# Side-chain swaps in a nanobody against a bacterial SCP domain

The target was an SCP domain-containing protein from Halalkalibacillus sediminis, possibly just one domain of it: MSKDFSDYVVNENYTHVGVGYEEGGEYGHYWTVYFIEHQPEENIQSFEKEVFHLVNERREEHGLEPLKYDFELANVAREKSRDMRDSEYFAHESPNYGPPHEMINQFDIPNSGSAENIAAGQRTPEEVMEGWMNSDGHRANILHEDLTHIGVGYTQGGPYRTYWTQMFVRR

The starting binder was this nanobody: EVQLVESGGGLVQAGGSLRLSCAASGSFSSRATMGWYRQAPGKQRVVVASITPGGTTDYSNSVKGRFTISRDNAKNTVYLQMNSLKPEDTAVYYCWLQTANTIFYWGQGTQVTVSS

Predicted complex (target, then binder):
Amino acid sequence: MSKDFSDYVVNENYTHVGVGYEEGGEYGHYWTVYFIEHQPEENIQSFEKEVFHLVNERREEHGLEPLKYDFELANVAREKSRDMRDSEYFAHESPNYGPPHEMINQFDIPNSGSAENIAAGQRTPEEVMEGWMNSDGHRANILHEDLTHIGVGYTQGGPYRTYWTQMFVRR
Amino acid sequence: EVQLVESGGGLVQAGGSLRLSCAASGSFSSRATMGWYRQAPGKQRVVVASITPGGTTDYSNSVKGRFTISRDNAKNTVYLQMNSLKPEDTAVYYCWLQTANTIFYWGQGTQVTVSS
């Protein structure tokens, strides 16, 4: 894990560093690739875990049992966030996977029921949780007694700059 | 807790008919859209038919004209009348229910097998 991401931020050649990708490139090529791969992935997983923590904090405040984290469901939720980013839509129904319950079943996630919350544009787990909790429909999914497992997917990029997905199942 | 109980599946010869039923029970406060999906061996679960609380129906192209969905709102029960059955209709048929807050529930499924 690299701790020197400051060189990337200070290095105004990020768009210029694209030139460091030649086979003859000695320095910019290699360190730029590693920096990108490390930093985005670590931030993504950290944000996903913080959303999970905040969900269970809210559930405890309402006298509910905590949800269990399902890592395979989280992979599906992350795919949903990437799908919205890459296919440039913001909706529960995916042009590639259909509605949330169809997507969840396509990835063979065991369940007898499901729900989904999505968001775009929020920059932090706290911002997205605040938004969801201030919306009656999203809050109802987070606080639903029938749901037992959650997976969270976060990604950066695309027209809204960030995409967030919570997928829930009854198991 | 919402429960969906399917019935009416079984073995039938091609050209025959079956009627599936699905009763929804448990606590839910809104009228819901109900319907049927099916899953053939080795394939994805796909839509068959749906019906809104107001009675608006929708069908996949593969079953139009052969299948009829209906509902009894007082009993929270949905029915699928399947006529002119073909071997390709062989699948596990799942009842589903979607509430107003977009929570989606499935039954355990009932097997329909159409022999040639």

The site spanned target helices (including His101, Glu102 and Asn141), strands (Asn111 to Glu116, and Arg170) and loops (including His92, His144 and Asp146). The nanobody, numbered sequentially along its chain, met it with its framework and CDR3 loop. Its Phe104 and Trp106 made backbone hydrogen bonds with target Ser114 and Ser112, while its Tyr37 hydrogen-bonded to target His101 and Glu102.

All structures and binding outcomes here were computed, not measured. Each variant was compared with the parent sequence, meaning the best design up to that point.

## Q98L

Q98L ranked far lower. Gln98, in CDR3, had no steady target contact, yet with leucine the complex could not be modelled reliably. The polar side chain may have supported the loop's shape.

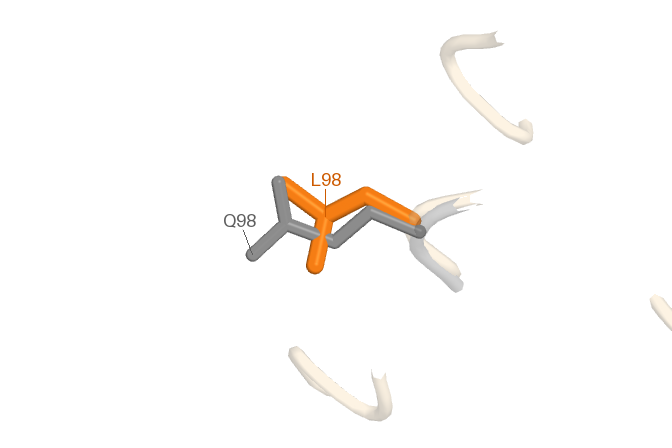
Q98L laid onto the parent's pose with no target residue close enough to draw, in the close-up colours of gray for old side chains, orange for new and blue for the target. Here and below, any dashes link polar atoms that lie close in one sampled model; the discussion ignores those that don't recur across predictions.

## N101Y + I103T

This CDR3 pair was predicted to bind much more weakly. Asn101 had only grazed target Ala140 and Asn141, while Ile103 had rested against target His144. The variant had no dependable pose. Added bulk at 101 or lost hydrophobic surface at 103 could have been responsible.

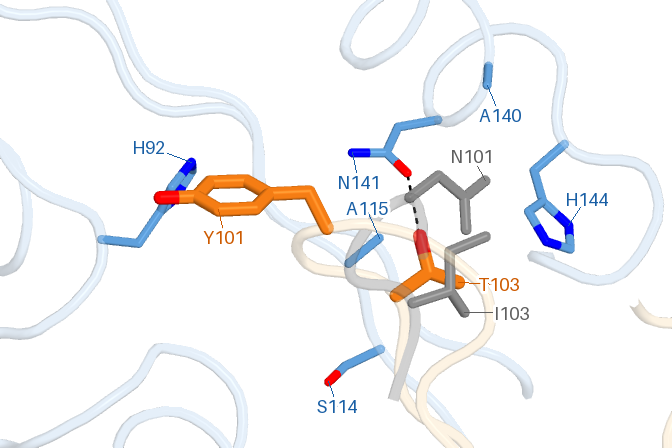
N101Y + I103T near target Ala140, Asn141 and His144.

## N101D

N101D also ranked far below the parent sequence, and its placement was uncertain. Aspartate keeps asparagine's size but trades a hydrogen-bond donor for a negative charge. Despite the faint original contacts, that chemistry apparently mattered this close to the backbone.

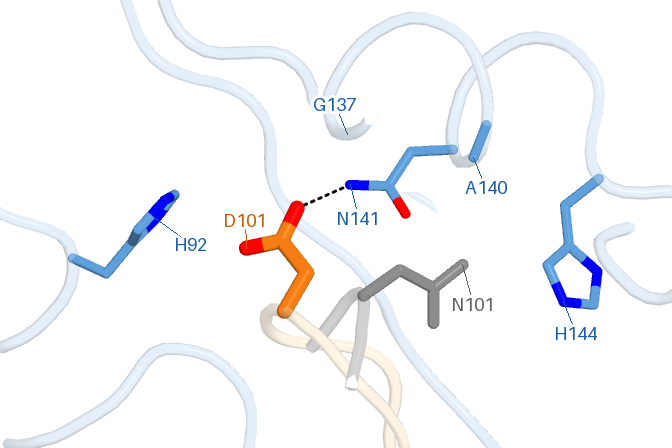
N101D near target Gly137, Ala140 and Asn141.

## F104H

F104H was predicted to bind more tightly and was carried forward. Like phenylalanine, histidine lay against target His101 and kept the backbone bond to target Ser114, but its polar ring also hydrogen-bonded to that His101. The binder's Trp96 gained packing and a hydrogen bond with the same residue. These additions may explain the improvement.

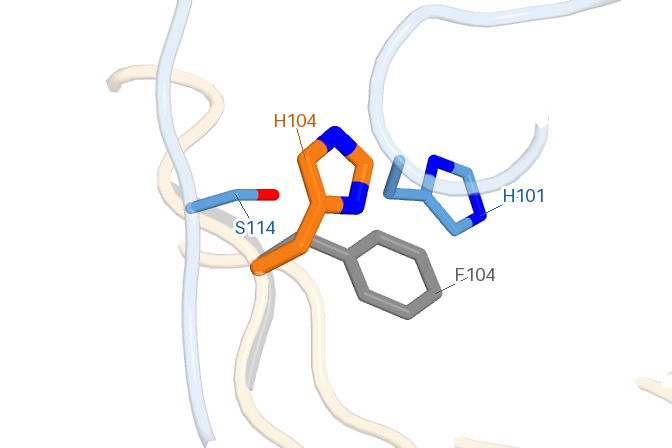
F104H beside target His101 and Ser114.

## T102V + Y105M

Together, these CDR3 swaps ranked lower. Thr102 had brushed target Ser114, Ala115 and Asn141, whereas valine packed against target His92 and Pro100. Methionine touched target Gly113 and Arg170 but could not reproduce Tyr105's hydrogen bond to target Asp146.

Elsewhere, the binder's Tyr37 let go of target Glu102, and its Trp96 lost the bond to target His101. New hydrogen bonds from its N-terminus and Asn101 apparently did not compensate.

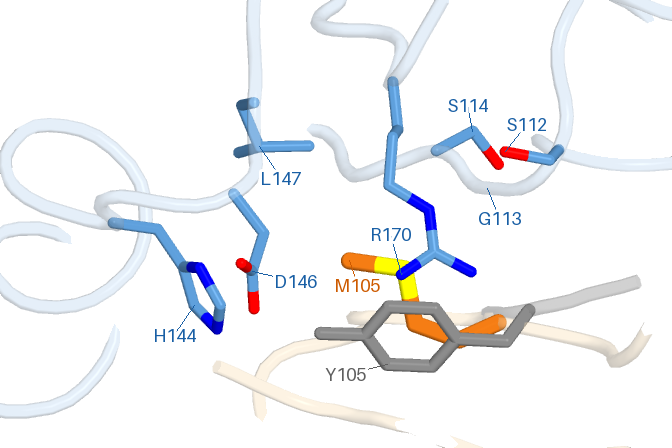
Y105M near target Gly113, Asp146 and Arg170.

## I103L

I103L ranked higher and joined the parent sequence. Leucine kept isoleucine's contact with target His144 and also reached target Ala115. Nearby, the binder's Asn101 settled against target Gly137 and made a backbone hydrogen bond with target Asn141, while its Thr102 packed against target His92. Moving the side chain's branch point probably seated the loop better, even though the binder's Trp96 lost its contacts with target His101.

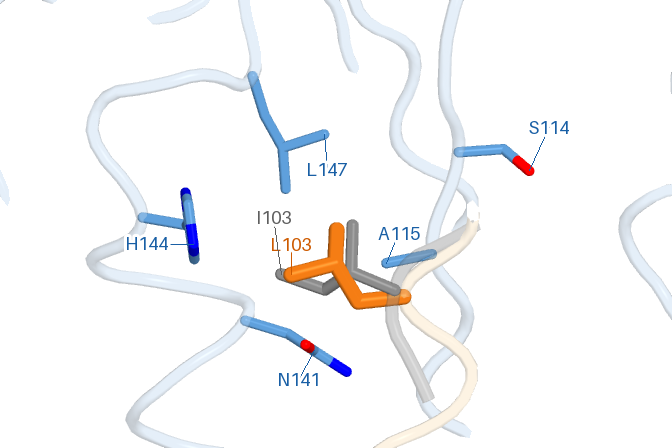
I103L near target Ala115 and His144.

## N101E

N101E left the ranking essentially unchanged and was not kept. Glutamate gave up asparagine's contacts with target Gly137 and Asn141 and lay against target His92 instead. The binder's Thr102 gained packing with target Ala115 and Glu116, perhaps evening the trade. Negative charge was therefore tolerable here, at least on a longer side chain and in this parent.

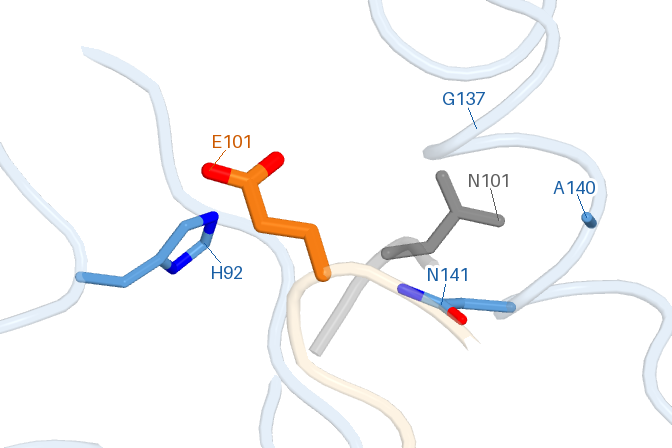
N101E among target His92, Gly137 and Asn141.

## N101K + H104L

Predicted binding was far weaker with N101K + H104L, and no reliable pose emerged. Lysine put a long, positive side chain where asparagine had met target Gly137 and Asn141. Leucine removed the ring that had rested on target His101. Either could have unsettled the loop.

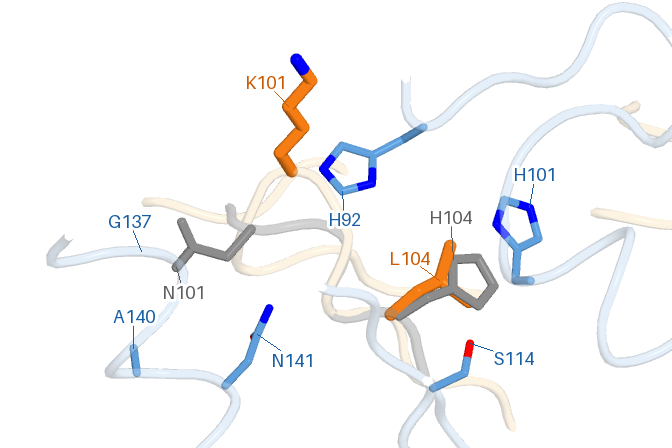
N101K + H104L near target His101, Ser114, Gly137 and Asn141.

## T102S

T102S ranked lower. Threonine had packed against target His92 and Pro100 and hydrogen-bonded to the backbone of target Glu116. Serine kept a hydroxyl but made only glancing contacts, suggesting that threonine's methyl group both supplied packing and oriented the hydroxyl.

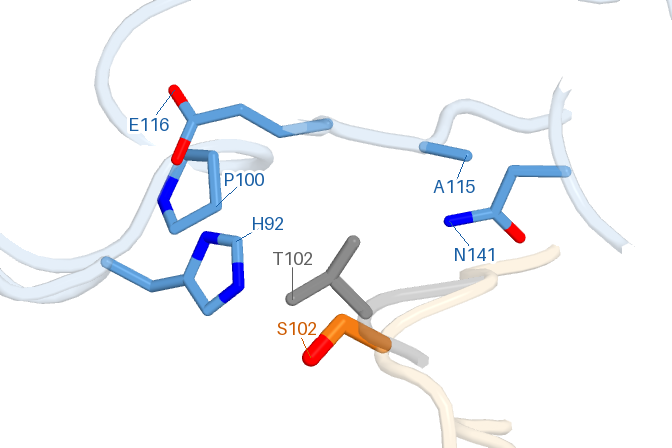
T102S near target His92, Pro100 and Glu116.

## T56S

T56S made little difference to predicted binding and was dropped. Neither side chain at this CDR2 position touched the target steadily, consistent with a conservative swap away from the interface.

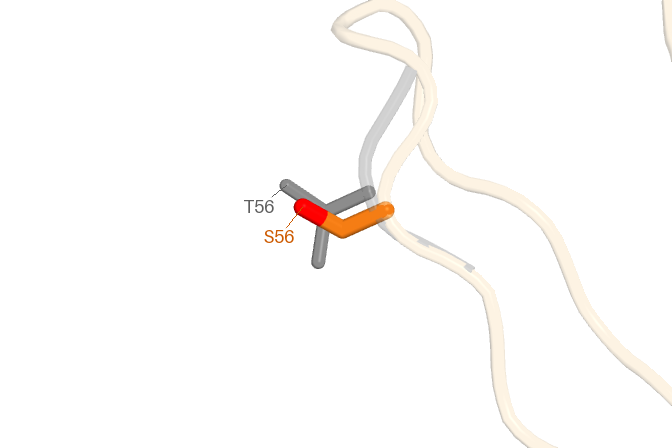
T56S, with no target residue close enough to draw.

## N101E + H104F

This combination ranked far lower. Glutamate again moved from target Gly137 and Asn141 to target His92, while phenylalanine preserved histidine's contacts with target His101 and Ser114. The binder's Tyr105 gained a hydrogen bond to target His144, and its Gln44 lost touch with target Gln106.

Since N101E alone had been neutral, restoring phenylalanine appeared costly alongside glutamate. The contacts did not explain the size of the drop.

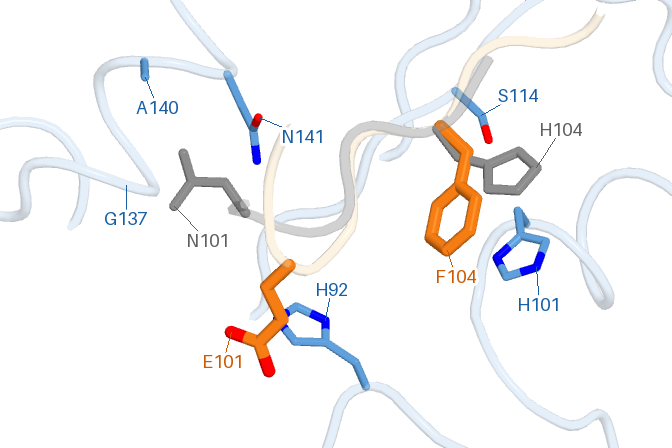
N101E + H104F near target His92, His101, Ser114 and Asn141.

## T102Y + Y105R

T102Y + Y105R was predicted to bind more weakly. Tyrosine at 102 still packed against target His92 and Pro100 but lost threonine's bond to the target Glu116 backbone. Arginine at 105 replaced a hydrogen bond to target Asp146 with a salt bridge and bonded to the target Ser112 backbone, but it also brought positive charge close to target Arg170.

Other hydrogen bonds shifted, and the binder's Tyr37 lost target Glu102. Repulsion and lost bonds may have outweighed the gains, though neither swap was tested alone.

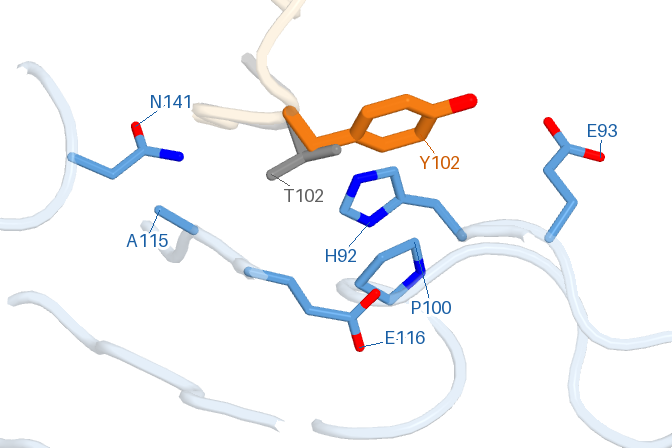
T102Y near target His92, Pro100 and Glu116.

## D58K + H104F

D58K + H104F ranked higher, and both swaps entered the parent sequence. Position 58, in CDR2, had no steady target contact with either charge. Phenylalanine retained histidine's contacts with target His101 and Ser114, while the binder's Gln44 lost its packing against target Gln106.

Nothing in these contacts accounted for the gain. The charge reversal might have acted at a distance, but its contribution was not isolated.

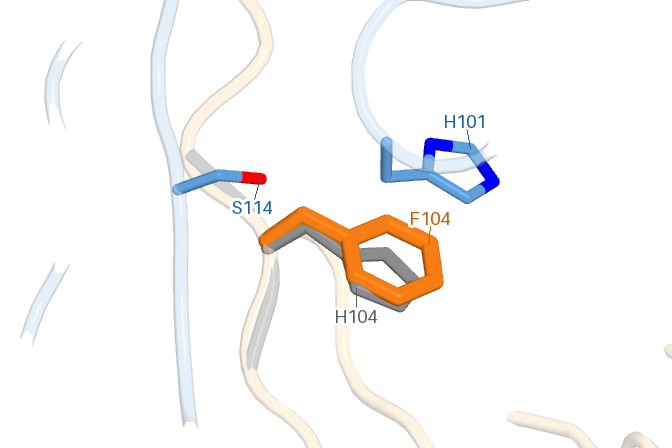
H104F beside target His101 and Ser114.

## P53S

Tighter binding was predicted for P53S, which was also kept. Neither proline nor serine at this CDR2 position made steady target contact, but the binder's Tyr37 gained packing against target His101. Freeing the backbone from proline's ring may have allowed a small adjustment.

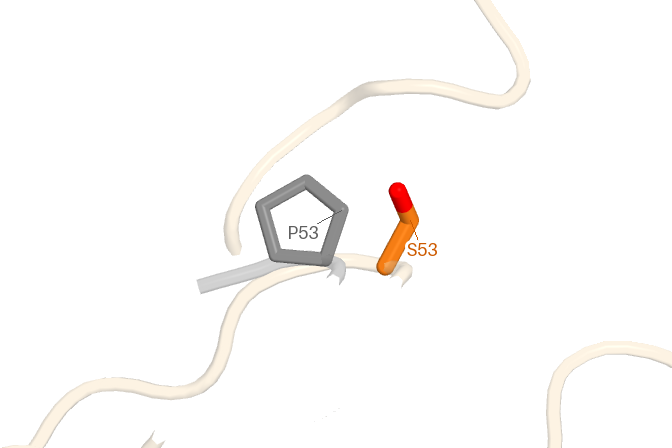
P53S, with no target residue close enough to draw.

## F104Y

F104Y ranked far lower. Tyrosine kept both the packing against target His101 and the backbone bond to target Ser114, so the contacts offered no explanation. Its added hydroxyl may have been hard to accommodate at the ring's tip.

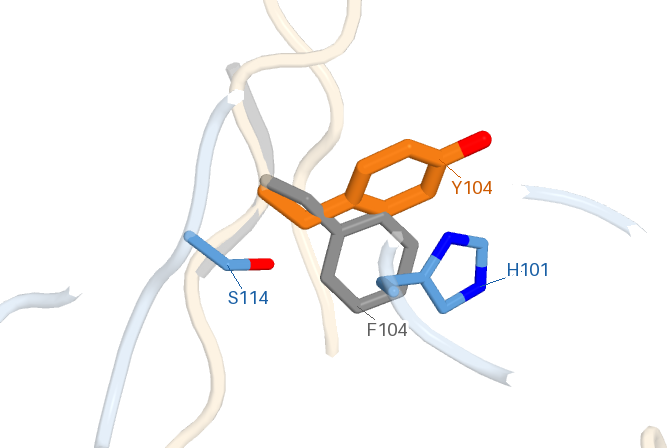
F104Y beside target His101 and Ser114.

## F104L + Y105D

This pair was predicted to bind far more weakly, and the binder could not be placed with confidence. Leucine removed the ring against target His101. Aspartate removed the tyrosine that had packed against target Asp146 and Arg170, and might have been repelled by that Asp146. The two effects could not be separated.

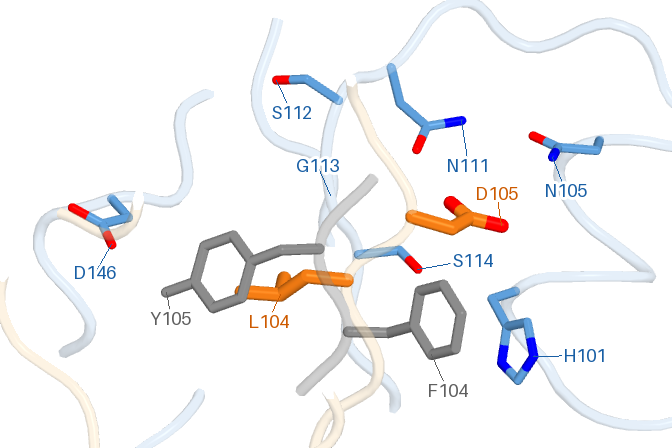
F104L + Y105D laid onto the parent's pose near target His101, Ser114 and Asp146.

## N101L

N101L ranked below the parent sequence. Leucine abandoned target Gly137 and Asn141 for target His92, and the binder's Thr102 gained packing with target Ala115 and Glu116. Glutamate had made the same trade without penalty in an earlier parent, so leucine's lack of polarity may have been the cost.

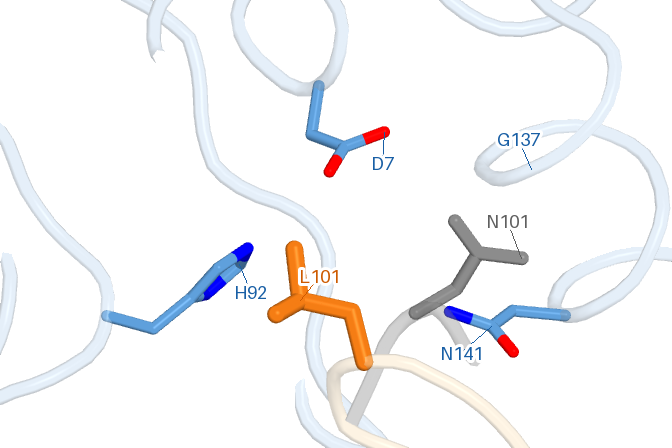
N101L among target His92, Gly137 and Asn141.

## The best design

The best design carried P53S + D58K + I103L, with position 104 back at phenylalanine. It ranked far higher than the start and had a confidently modelled interface.

Its sequence was: EVQLVESGGGLVQAGGSLRLSCAASGSFSSRATMGWYRQAPGKQRVVVASITSGGTTKYSNSVKGRFTISRDNAKNTVYLQMNSLKPEDTAVYYCWLQTANTLFYWGQGTQVTVSS

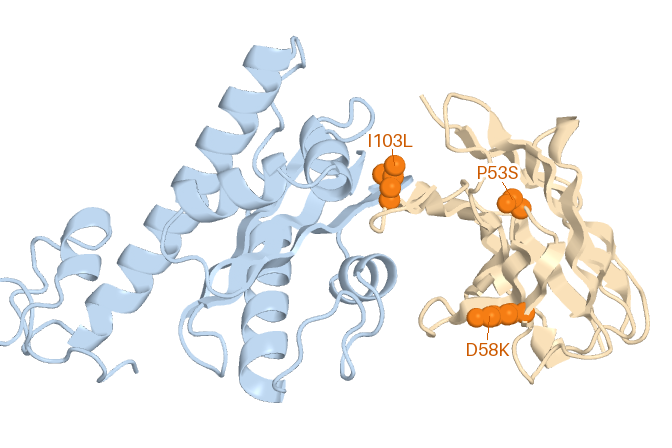
The final complex, with the target pale blue, the binder pale orange and side chains that differ from the start as orange spheres.

## What this target wants

The predictions favored an interface carried by binder positions 101 to 106, paired through the backbone with target Ser112 and Ser114. Framework residues supported it, with Trp106 against target His101, Tyr37 bonding to target His101 and Glu102, and Glu1 forming a salt bridge with target Arg170.

Within CDR3, they favored asparagine at 101, though glutamate was tolerated alongside His104. Position 102 suited threonine, which combined packing with a bond to the target Glu116 backbone, and 103 suited leucine against target His144. Position 104 wanted a ring without a hydroxyl, either phenylalanine or histidine, against target His101. Tyrosine remained the choice at 105, spanning target Asp146 and Arg170, although it was only replaced in paired swaps. Away from the interface, the predictions favored Ser53 and, in combination with Phe104, Lys58.

The swaps to avoid, by these predictions, were Q98L, N101D, N101L, T102S, F104Y and the pairing of Glu101 with Phe104. Both variants containing Leu104 also ranked far lower, though each carried a second swap.